Scientist: The target is arsenite methyltransferase from Desulfovibrio: MRDINNIVDPPEDLHICFGGGDFRKIGSKMVTFCKEKLDLTPNESVLDIGCGIGRLAFPLLEYLSENGRYEGFDTFPVGVKWCSENITPEFPNFKFQLVDIFNTTYNPYAQTKASEFIFPYEDNTFDLVMLNSVFTHMMPDDIINYLSEIDRVLKDTGRVFVTYFLINKESSELMKSGKSVHDFQKFGIFYTSDPKEPMDAVGYDEHFMFNLFEKYNLKIKEVLYGTWCGHNAGNHQDIVLLTR

The starting minibinder, our first reference, is: DEKEKILKLVAGRIVLRFLKNKIYEAKKNGNKEKKKAFKKLYKDMKKAVDKGDFSIENIKKELKEFLKKNGEDYEKFEKEMDRVIKFAKRVLKQ

Backbone model:
């Protein structure tokens, strides 16, 4: 384990740009799920899709060894530049890439569609792929391409940590009762509360997503339903833990 | 240039998320007049942000005046926004 005591935290006020909550607490909790439920070990290779200002990178600095590997990419230039200049020099096994992927909310001027983006990594590279609050901002064709690329870069023994707003009978009923943070409306297999800005928050039919995982050689190990729709306990977004 | 474009995107994102939260609060409180007022401001600012046709100073001025007219606190928000923009400026200078 490397000593991270000398790395200056990014300002917590940046959470305004990335959804909110306690930066350190949220990241540490999600990495704990990967350790406890997906058997993440210190020497493994991790891909952090949508790495932001390093919310997941920081707790991984404490856990991954010098023989481990972290790769993150994001569309946020400030976050990627900060991480590359403040983390990678002392932790060279932690690398960050800026990507120019279109999103009406986060990157509206970008030239590359998420539905056409090729991850800049070789086949069968990662033991763990993490997507925290990424698919909740993406349209169906974008998710399909990302799942195809995850399938390509993920090792045969690899695992995936991914978050969603999953629409099923229970979450639909809770939304109708007025307890939900989001008032999702149905648009086929995806849902949004604002059809003029759908990428702000996107929900997905649970059955559709579960069948799609199988198509890309991913099995559901566990689903941890979140509080977004009105459940009393859990994380905010739904967590889906996947294996090969 | 490129740095200014990035700073404008950061500022715009912060303002639009703040306004969405205010629309939600007004809806929960049953305040139809505030909800309508915030929705109108959101739409106008969204257009400007999407086109890149704004200055950070003007968007702050408009938000400040609007919040004062509607009895909402601007100063806490400005402090948080200014810290994020200052941080972004520092990172991009390197």
């Amino acid at each position: 384990m490397r000593d991270i005591n000398n790395i200056v935290d990014p300002p917590e006020d940046l959470h305004i740009c990335f959804g909110g909550g306690d930066f350190r607490k949220i990241g540490s909790k999600m990495v704990t799920f990967c350790k406890e439920k997906l058997d993440l070990t210190p020497n493994e290779s991790v891909l952090d899709i949508g790495c932001g200002i390093g919310r997941l990178a920081f707790p991984l600095l404490e856990y991954l060894s010098e023989n481990g590997r972290y790769e993150g990419f994001d569309t946020f230039p400030v976050g990627v530049k900060w991480c590359s200049e403040n983390i990678t020099p002392e932790f060279p096994n932690f690398k960050f890439q800026l990507v120019d992927i279109f999103n009406t909310t986060y990157n509206p001027y970008a030239q590359t569609k998420a539905s056409e983006f090729i991850f800049p990594y070789e086949d069968n590279t990662f033991d763990l792929v993490m997507l925290n609050s990424v698919f909740t901002h993406m349209m169906p064709d974008d998710i399909i391409n990302y799942l195809s690329e995850i399938d390509r870069v993920l090792k045969d023994t690899g695992r995936v940590f991914v978050t969603y707003f999953l629409i099923n009978k229970e979450s639909s009923e809770l939304m109708k009762s007025g307890k939900s943070v989001h008032d999702f409306q149905k648009f086929g297999i995806f849902y949004t509360s604002d059809p003029k800005e759908p990428m702000d928050a996107v929900g997905y039919d649970e059955h559709f997503m579960f069948n799609l995982f199988e198509k890309y050689n991913l099995k559901i190990k566990e689903v941890l339903y979140g509080t977004w729709c009105g459940h009393n306990a859990g994380n905010h977004q739904d967590i889906v833990l996947l294996t090969r | 240039d490129e740095k200014e474009k990035i700073l404008k995107l950061v500022a715009g994102r912060i303002v639009l998320r703040f306004l969405k939260n205010k629309i939600y609060e007004a809806k929960k409180n049953g305040n139809k007049e505030k909800k309508k007022a915030f929705k109108k401001l959101y739409k106008d600012m969204k257009k400007a942000v999407d086109k890149g046709d704004f200055s950070i100073e003007n968007i702050k001025k408009e938000l400040k005046e609007f919040l004062k007219k509607n009895g909402e606190d601007y100063e806490k928000f400005e402090k948080e926004m200014d810290r994020v923009i200052k941080f972004a400026k520092r990172v991009l200078k390197q």

Where do they meet?

Colleague: Binder helices 1 and 4 cover a largely hydrophobic patch including target Leu14, Ile16, Cys17, Phe76 and Val78. Helix 2 lies near target Tyr109 and the acidic Glu197 and Asp200. All structures and binding effects here are computed predictions, not experimental findings.

Scientist: Do the binder substitutions arginine 17 to tryptophan and lysine 20 to asparagine weaken or strengthen binding?

Colleague: They weaken predicted binding. Trp17 reaches target Ile16 and Gly19, but that apparently cannot replace the hydrogen bond to target Tyr106 and Lys20's salt bridge with target Asp200.

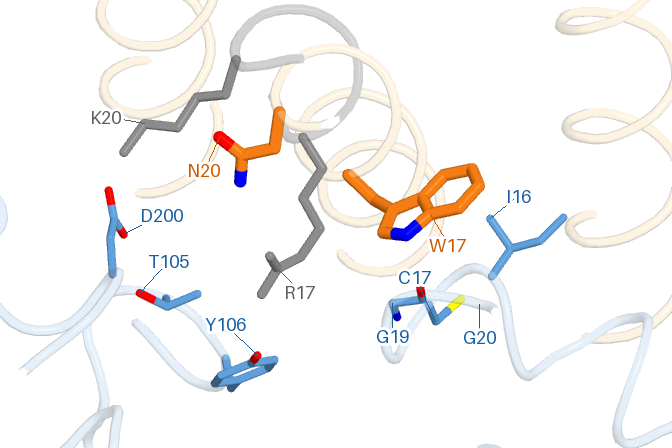
Arginine 17 to tryptophan and lysine 20 to asparagine (old gray, new orange), with target Ile16, Gly19, Tyr106 and Asp200 (blue). Only one of the repeated predictions is pictured each time, with dashes for its possible hydrogen bonds; the description keeps to bonds found in a majority of the models.

Scientist: Is binding lost with valine 84 to phenylalanine and leucine 92 to tryptophan?

Colleague: Yes, predicted binding declines sharply. The original residues touch target Asp13, Leu14 and Val78. This design cannot be placed reliably, so crowding is only a guess.

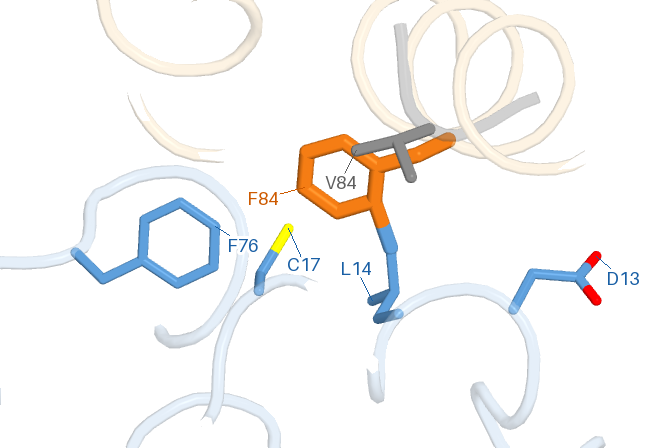
Valine 84 to phenylalanine, with target Asp13 and Leu14.

Scientist: How would you categorise tyrosine 24 to valine with lysine 28 to glutamate?

Colleague: Affinity-reducing, as modelled. Neither position makes much contact before or after. Binder Glu80 leaves target Ile16, but the cause is unclear.

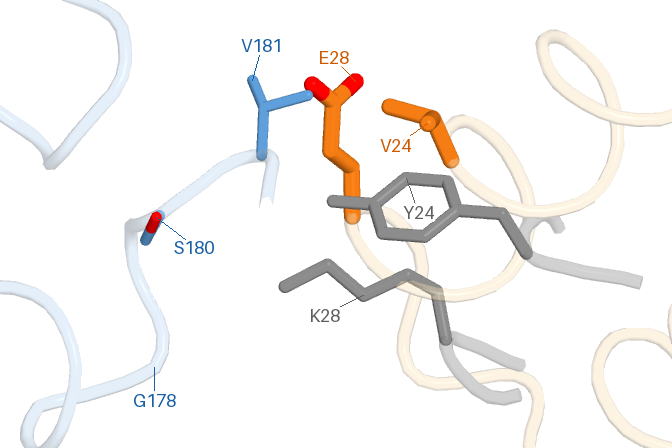
Tyrosine 24 to valine and lysine 28 to glutamate, with target Ser180 and Val181.

Scientist: Do aspartate 50 to arginine and phenylalanine 87 to arginine weaken or strengthen binding?

Colleague: They strengthen predicted binding, making this the reference. Arg50 gains a salt bridge with target Glu197. Arg87 gives up target Trp82 but takes over binder Arg83's bridge to target Asp13. Both plausibly suit these acidic surroundings.

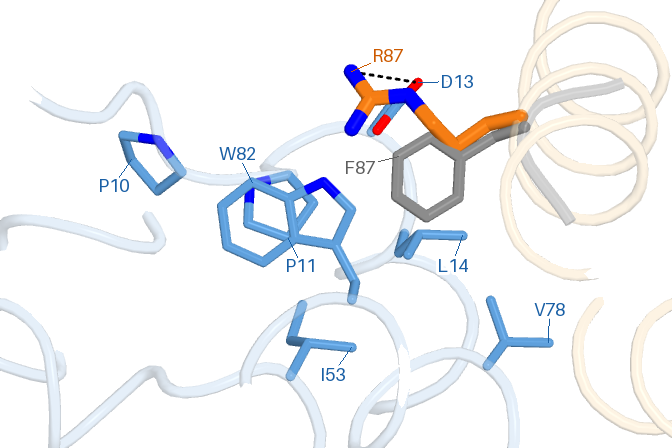
Phenylalanine 87 to arginine, with target Asp13, Leu14 and Trp82.

Scientist: Is binding lost with lysine 46 to glycine and glutamate 80 to arginine?

Colleague: No, it's predicted to hold, and the reference stays. Position 80 still touches target Ile16, while Lys46's lost bridges to target Asp194 and Asp200 seem dispensable here.

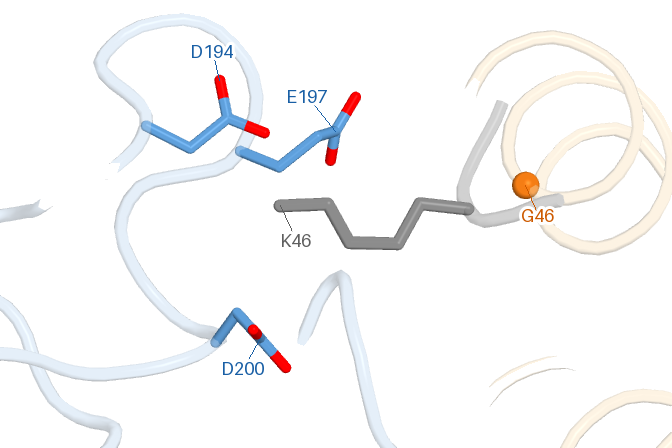
Lysine 46 to glycine, with target Asp194, Glu197 and Asp200.

Scientist: Categorise arginine 83 to methionine with leucine 92 to threonine.

Colleague: Strongly affinity-reducing in the prediction. Leu92 rests against target Val78, which the smaller, polar threonine only grazes. Position 83 also loses its charge near target Asp13, so either could matter.

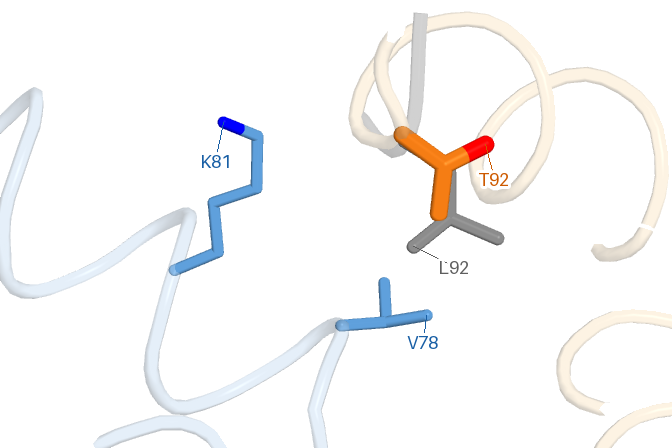
Leucine 92 to threonine, with target Val78 and Lys81.

Scientist: Do tyrosine 42 to arginine and arginine 50 to lysine weaken or strengthen binding?

Colleague: Neither; predicted binding is steady, and the reference stands. Lys50 keeps the bridge to target Glu197. Arg42 bonds with target Tyr106 and Asp200, but binder Arg17 and Lys20 lose those partners, perhaps an even trade.

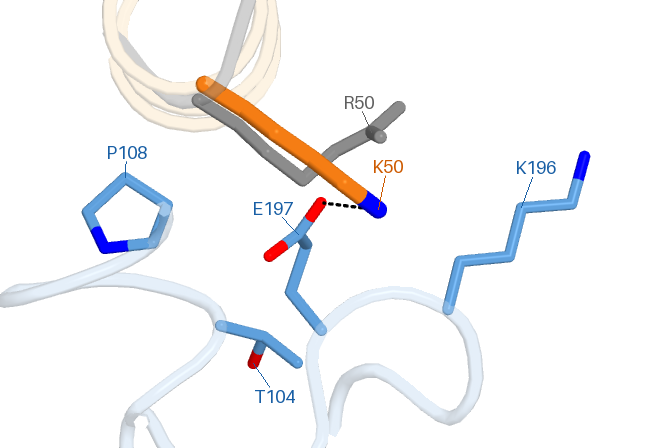
Arginine 50 to lysine, with target Glu197.

Scientist: Is binding lost with lysine 46 to tyrosine and arginine 87 to methionine?

Colleague: Yes, modelled binding declines. Tyr46 exchanges salt bridges for hydrogen bonds to target Thr104 and Thr105, Met87 cannot bridge to target Asp13, and binder Ile14 leaves the hydrophobic patch. Any of these could contribute.

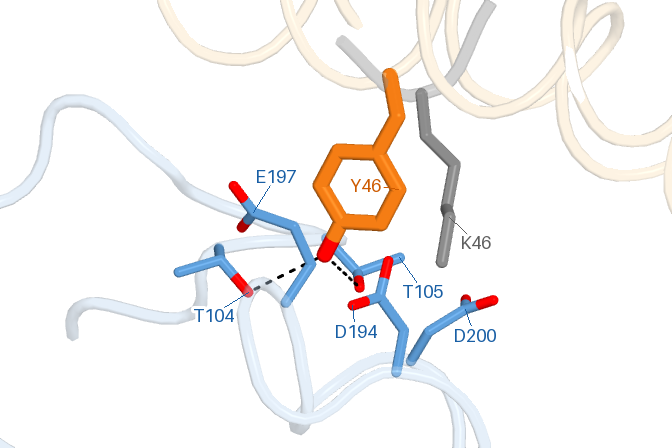
Lysine 46 to tyrosine, with target Thr104, Thr105 and Glu197.

Scientist: Where do arginine 17 to lysine and lysine 46 to valine fall?

Colleague: Affinity-neutral, by prediction, so neither is kept. Lys17 preserves the hydrogen bond to target Tyr106. Val46 still touches target Glu197, and losing Lys46's bridges again seems tolerable.

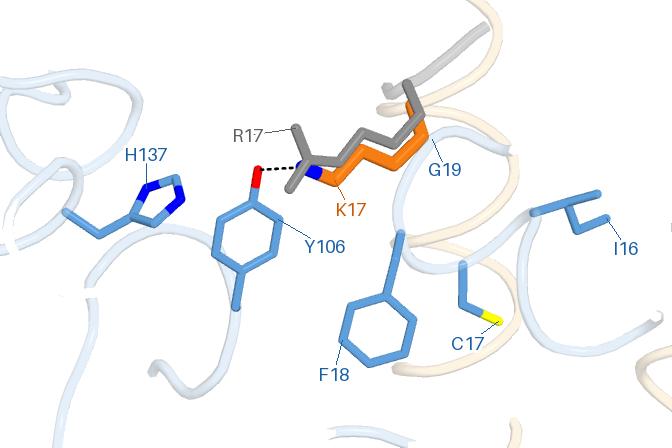
Arginine 17 to lysine, with target Phe18 and Tyr106.

Scientist: Do tyrosine 42 to arginine and valine 84 to alanine weaken or strengthen binding?

Colleague: They strengthen computed binding, and this design becomes the reference. Arg42 turns a hydrogen bond with target Asp200 into a salt bridge. Ala84 keeps target Leu14 while releasing Asp13 and Ile16, possibly easing a tight fit.

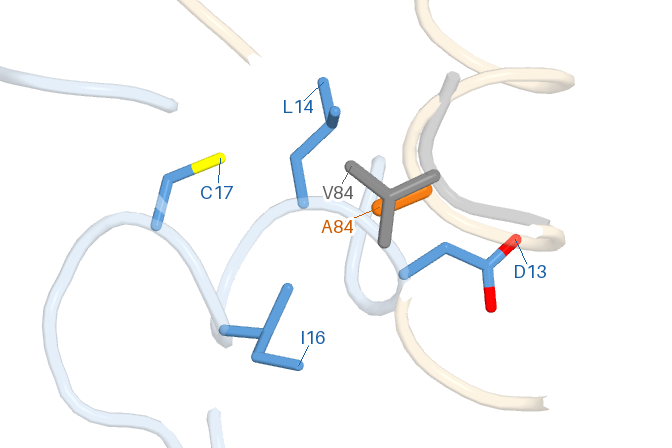
Valine 84 to alanine, with target Asp13, Leu14 and Ile16.

Scientist: Is binding lost with valine 10 to alanine and lysine 51 to aspartate?

Colleague: No, it's preserved in the model, leaving the reference unchanged. Ala10 still reaches target Phe76, and position 51 gives up only a glancing contact with target Tyr109.

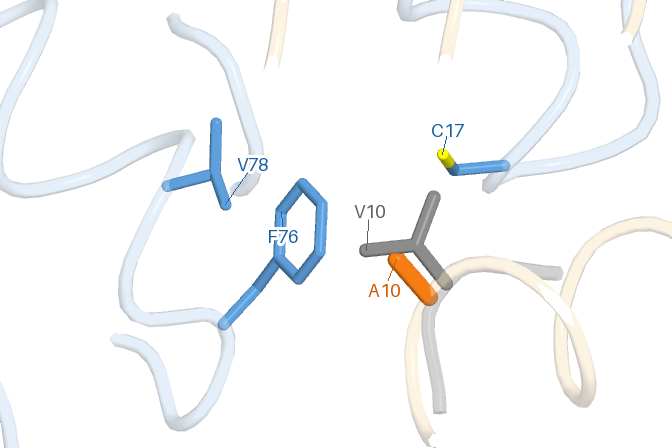
Valine 10 to alanine, with target Phe76.

Scientist: Categorise arginine 17 to glutamine with glycine 52 to asparagine.

Colleague: Affinity-enhancing, as predicted, giving a new reference. Gln17 settles against target Cys17, which arginine only brushes. Loop residue Asn52 packs against target Tyr109, replacing a backbone hydrogen bond. Closer packing at either position may explain it.

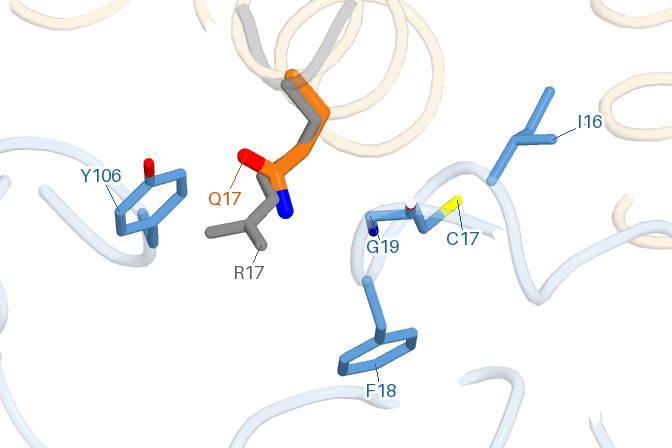
Arginine 17 to glutamine, with target Cys17 and Tyr106.

Scientist: Do methionine 81 to leucine and arginine 83 to lysine weaken or strengthen binding?

Colleague: Neither, in the prediction, so the reference remains. Both substitutions conserve chemistry: position 81 still skims target Ile16, and Lys83 keeps a positive charge against target Asp13.

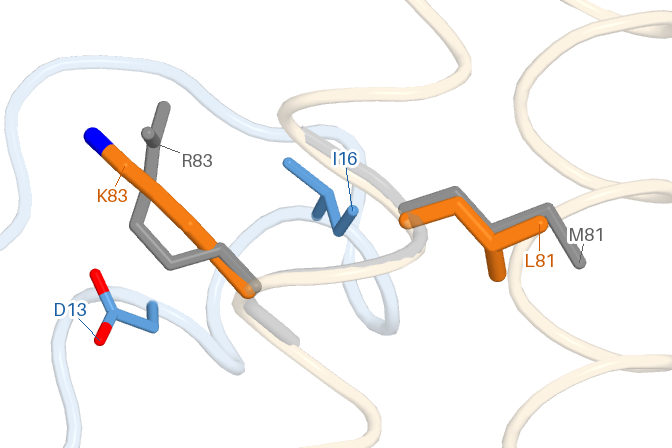
Methionine 81 to leucine and arginine 83 to lysine, with target Asp13 and Ile16.

Scientist: Is binding lost with tyrosine 24 to aspartate and arginine 83 to lysine?

Colleague: No, it's expected to hold, though neither is adopted. Asp24 maintains contact with target Val181, suggesting the ring is unnecessary, and Lys83 stays loosely beside target Asp13.

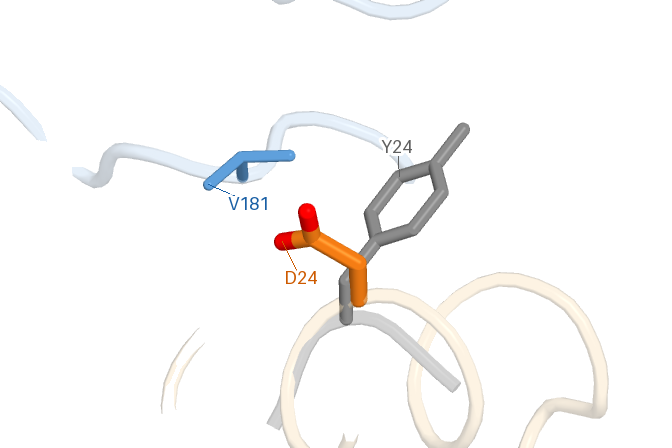
Tyrosine 24 to aspartate, with target Val181.

Scientist: How would you class arginine 42 to tyrosine with arginine 50 to aspartate?

Colleague: Affinity-reducing, as computed. These positions lose their bridges to target Asp200 and Glu197, and Asp50 probably repels that glutamate.

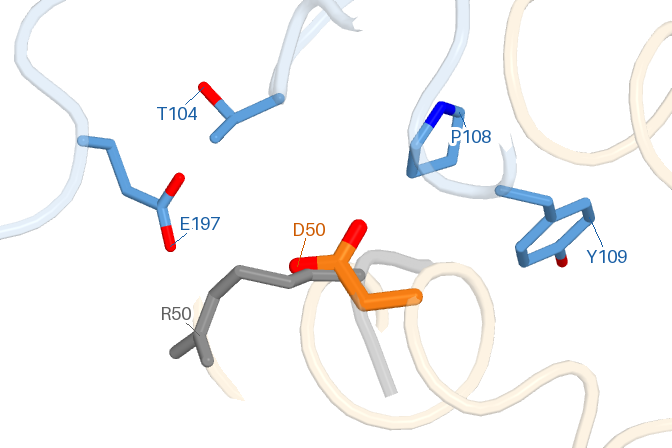
Arginine 50 to aspartate, with target Tyr109 and Glu197.

Scientist: Do valine 10 to phenylalanine and leucine 92 to glutamate weaken or strengthen binding?

Colleague: They weaken predicted binding. Phe10 adds contact with target Leu14 and Cys17, but neighbouring packing is lost. Glu92 puts a charge against hydrophobic target Val78, which is probably costly.

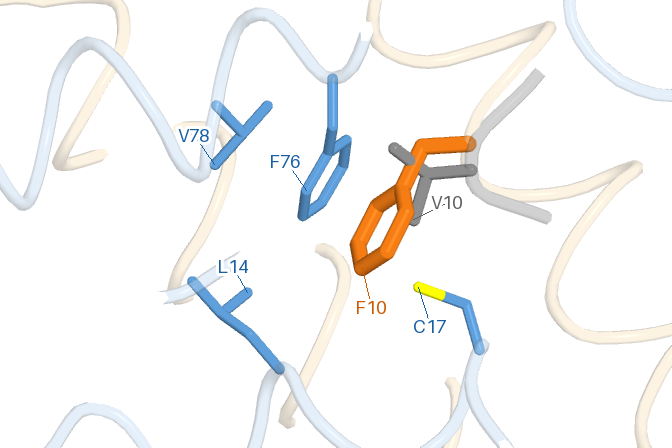
Valine 10 to phenylalanine, with target Leu14, Cys17 and Phe76.

Scientist: Is binding lost with arginine 50 to aspartate and alanine 84 to valine?

Colleague: Yes, modelled binding declines, although Val84 touches more of the target. Asp50 again replaces attraction to target Glu197 with likely repulsion, though its effect isn't isolated.

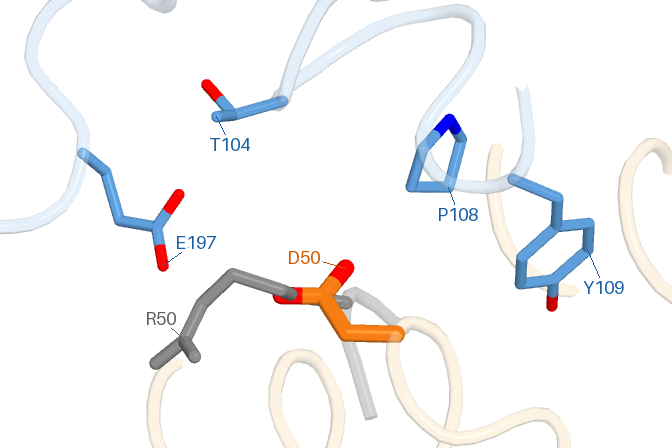
Arginine 50 to aspartate, with target Pro108 and Glu197.

Scientist: Categorise arginine 83 to phenylalanine with alanine 88 to leucine.

Colleague: Strongly affinity-reducing, by prediction. Phe83 loses the charge and most contact at target Asp13. Leu88 still meets target Val78, but its bulk may shift the binder, since Asn52 also comes away from target Tyr109.

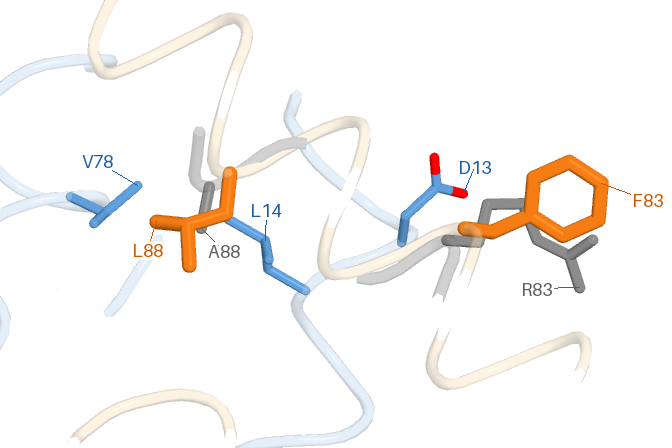
Arginine 83 to phenylalanine and alanine 88 to leucine, with target Asp13 and Val78.

Scientist: Which design is best overall?

Colleague: The reference carrying Gln17, Arg42, Arg50, Asn52, Ala84 and Arg87, whose interface is confidently modelled and whose predicted binding is far better than the start's: DEKEKILKLVAGRIVLQFLKNKIYEAKKNGNKEKKKAFKKLRKDMKKAVRKNDFSIENIKKELKEFLKKNGEDYEKFEKEMDRAIKRAKRVLKQ

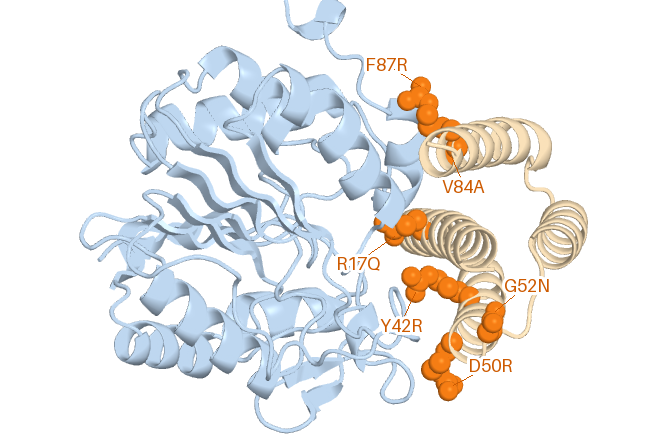
The final complex, with the target pale blue, the binder pale orange and substituted side chains as orange spheres.

Scientist: What does this target want from a binder?

Colleague: The substitutions come in pairs, so individual preferences are inferences. The predictions favor positive side chains at binder positions 42 and 50, facing target Asp200 and Glu197, and at 83 and 87, beside target Asp13. On the hydrophobic patch they favor small residues at 84 and 88 and leucine at 92, with neutral Gln17 and Asn52 against target Cys17 and Tyr109. Binder position 46 tolerates smaller residues. They disfavor aspartate at 50, uncharged replacements at 83 or 87, bulk at 84 or 88, and polar or oversized side chains at 92.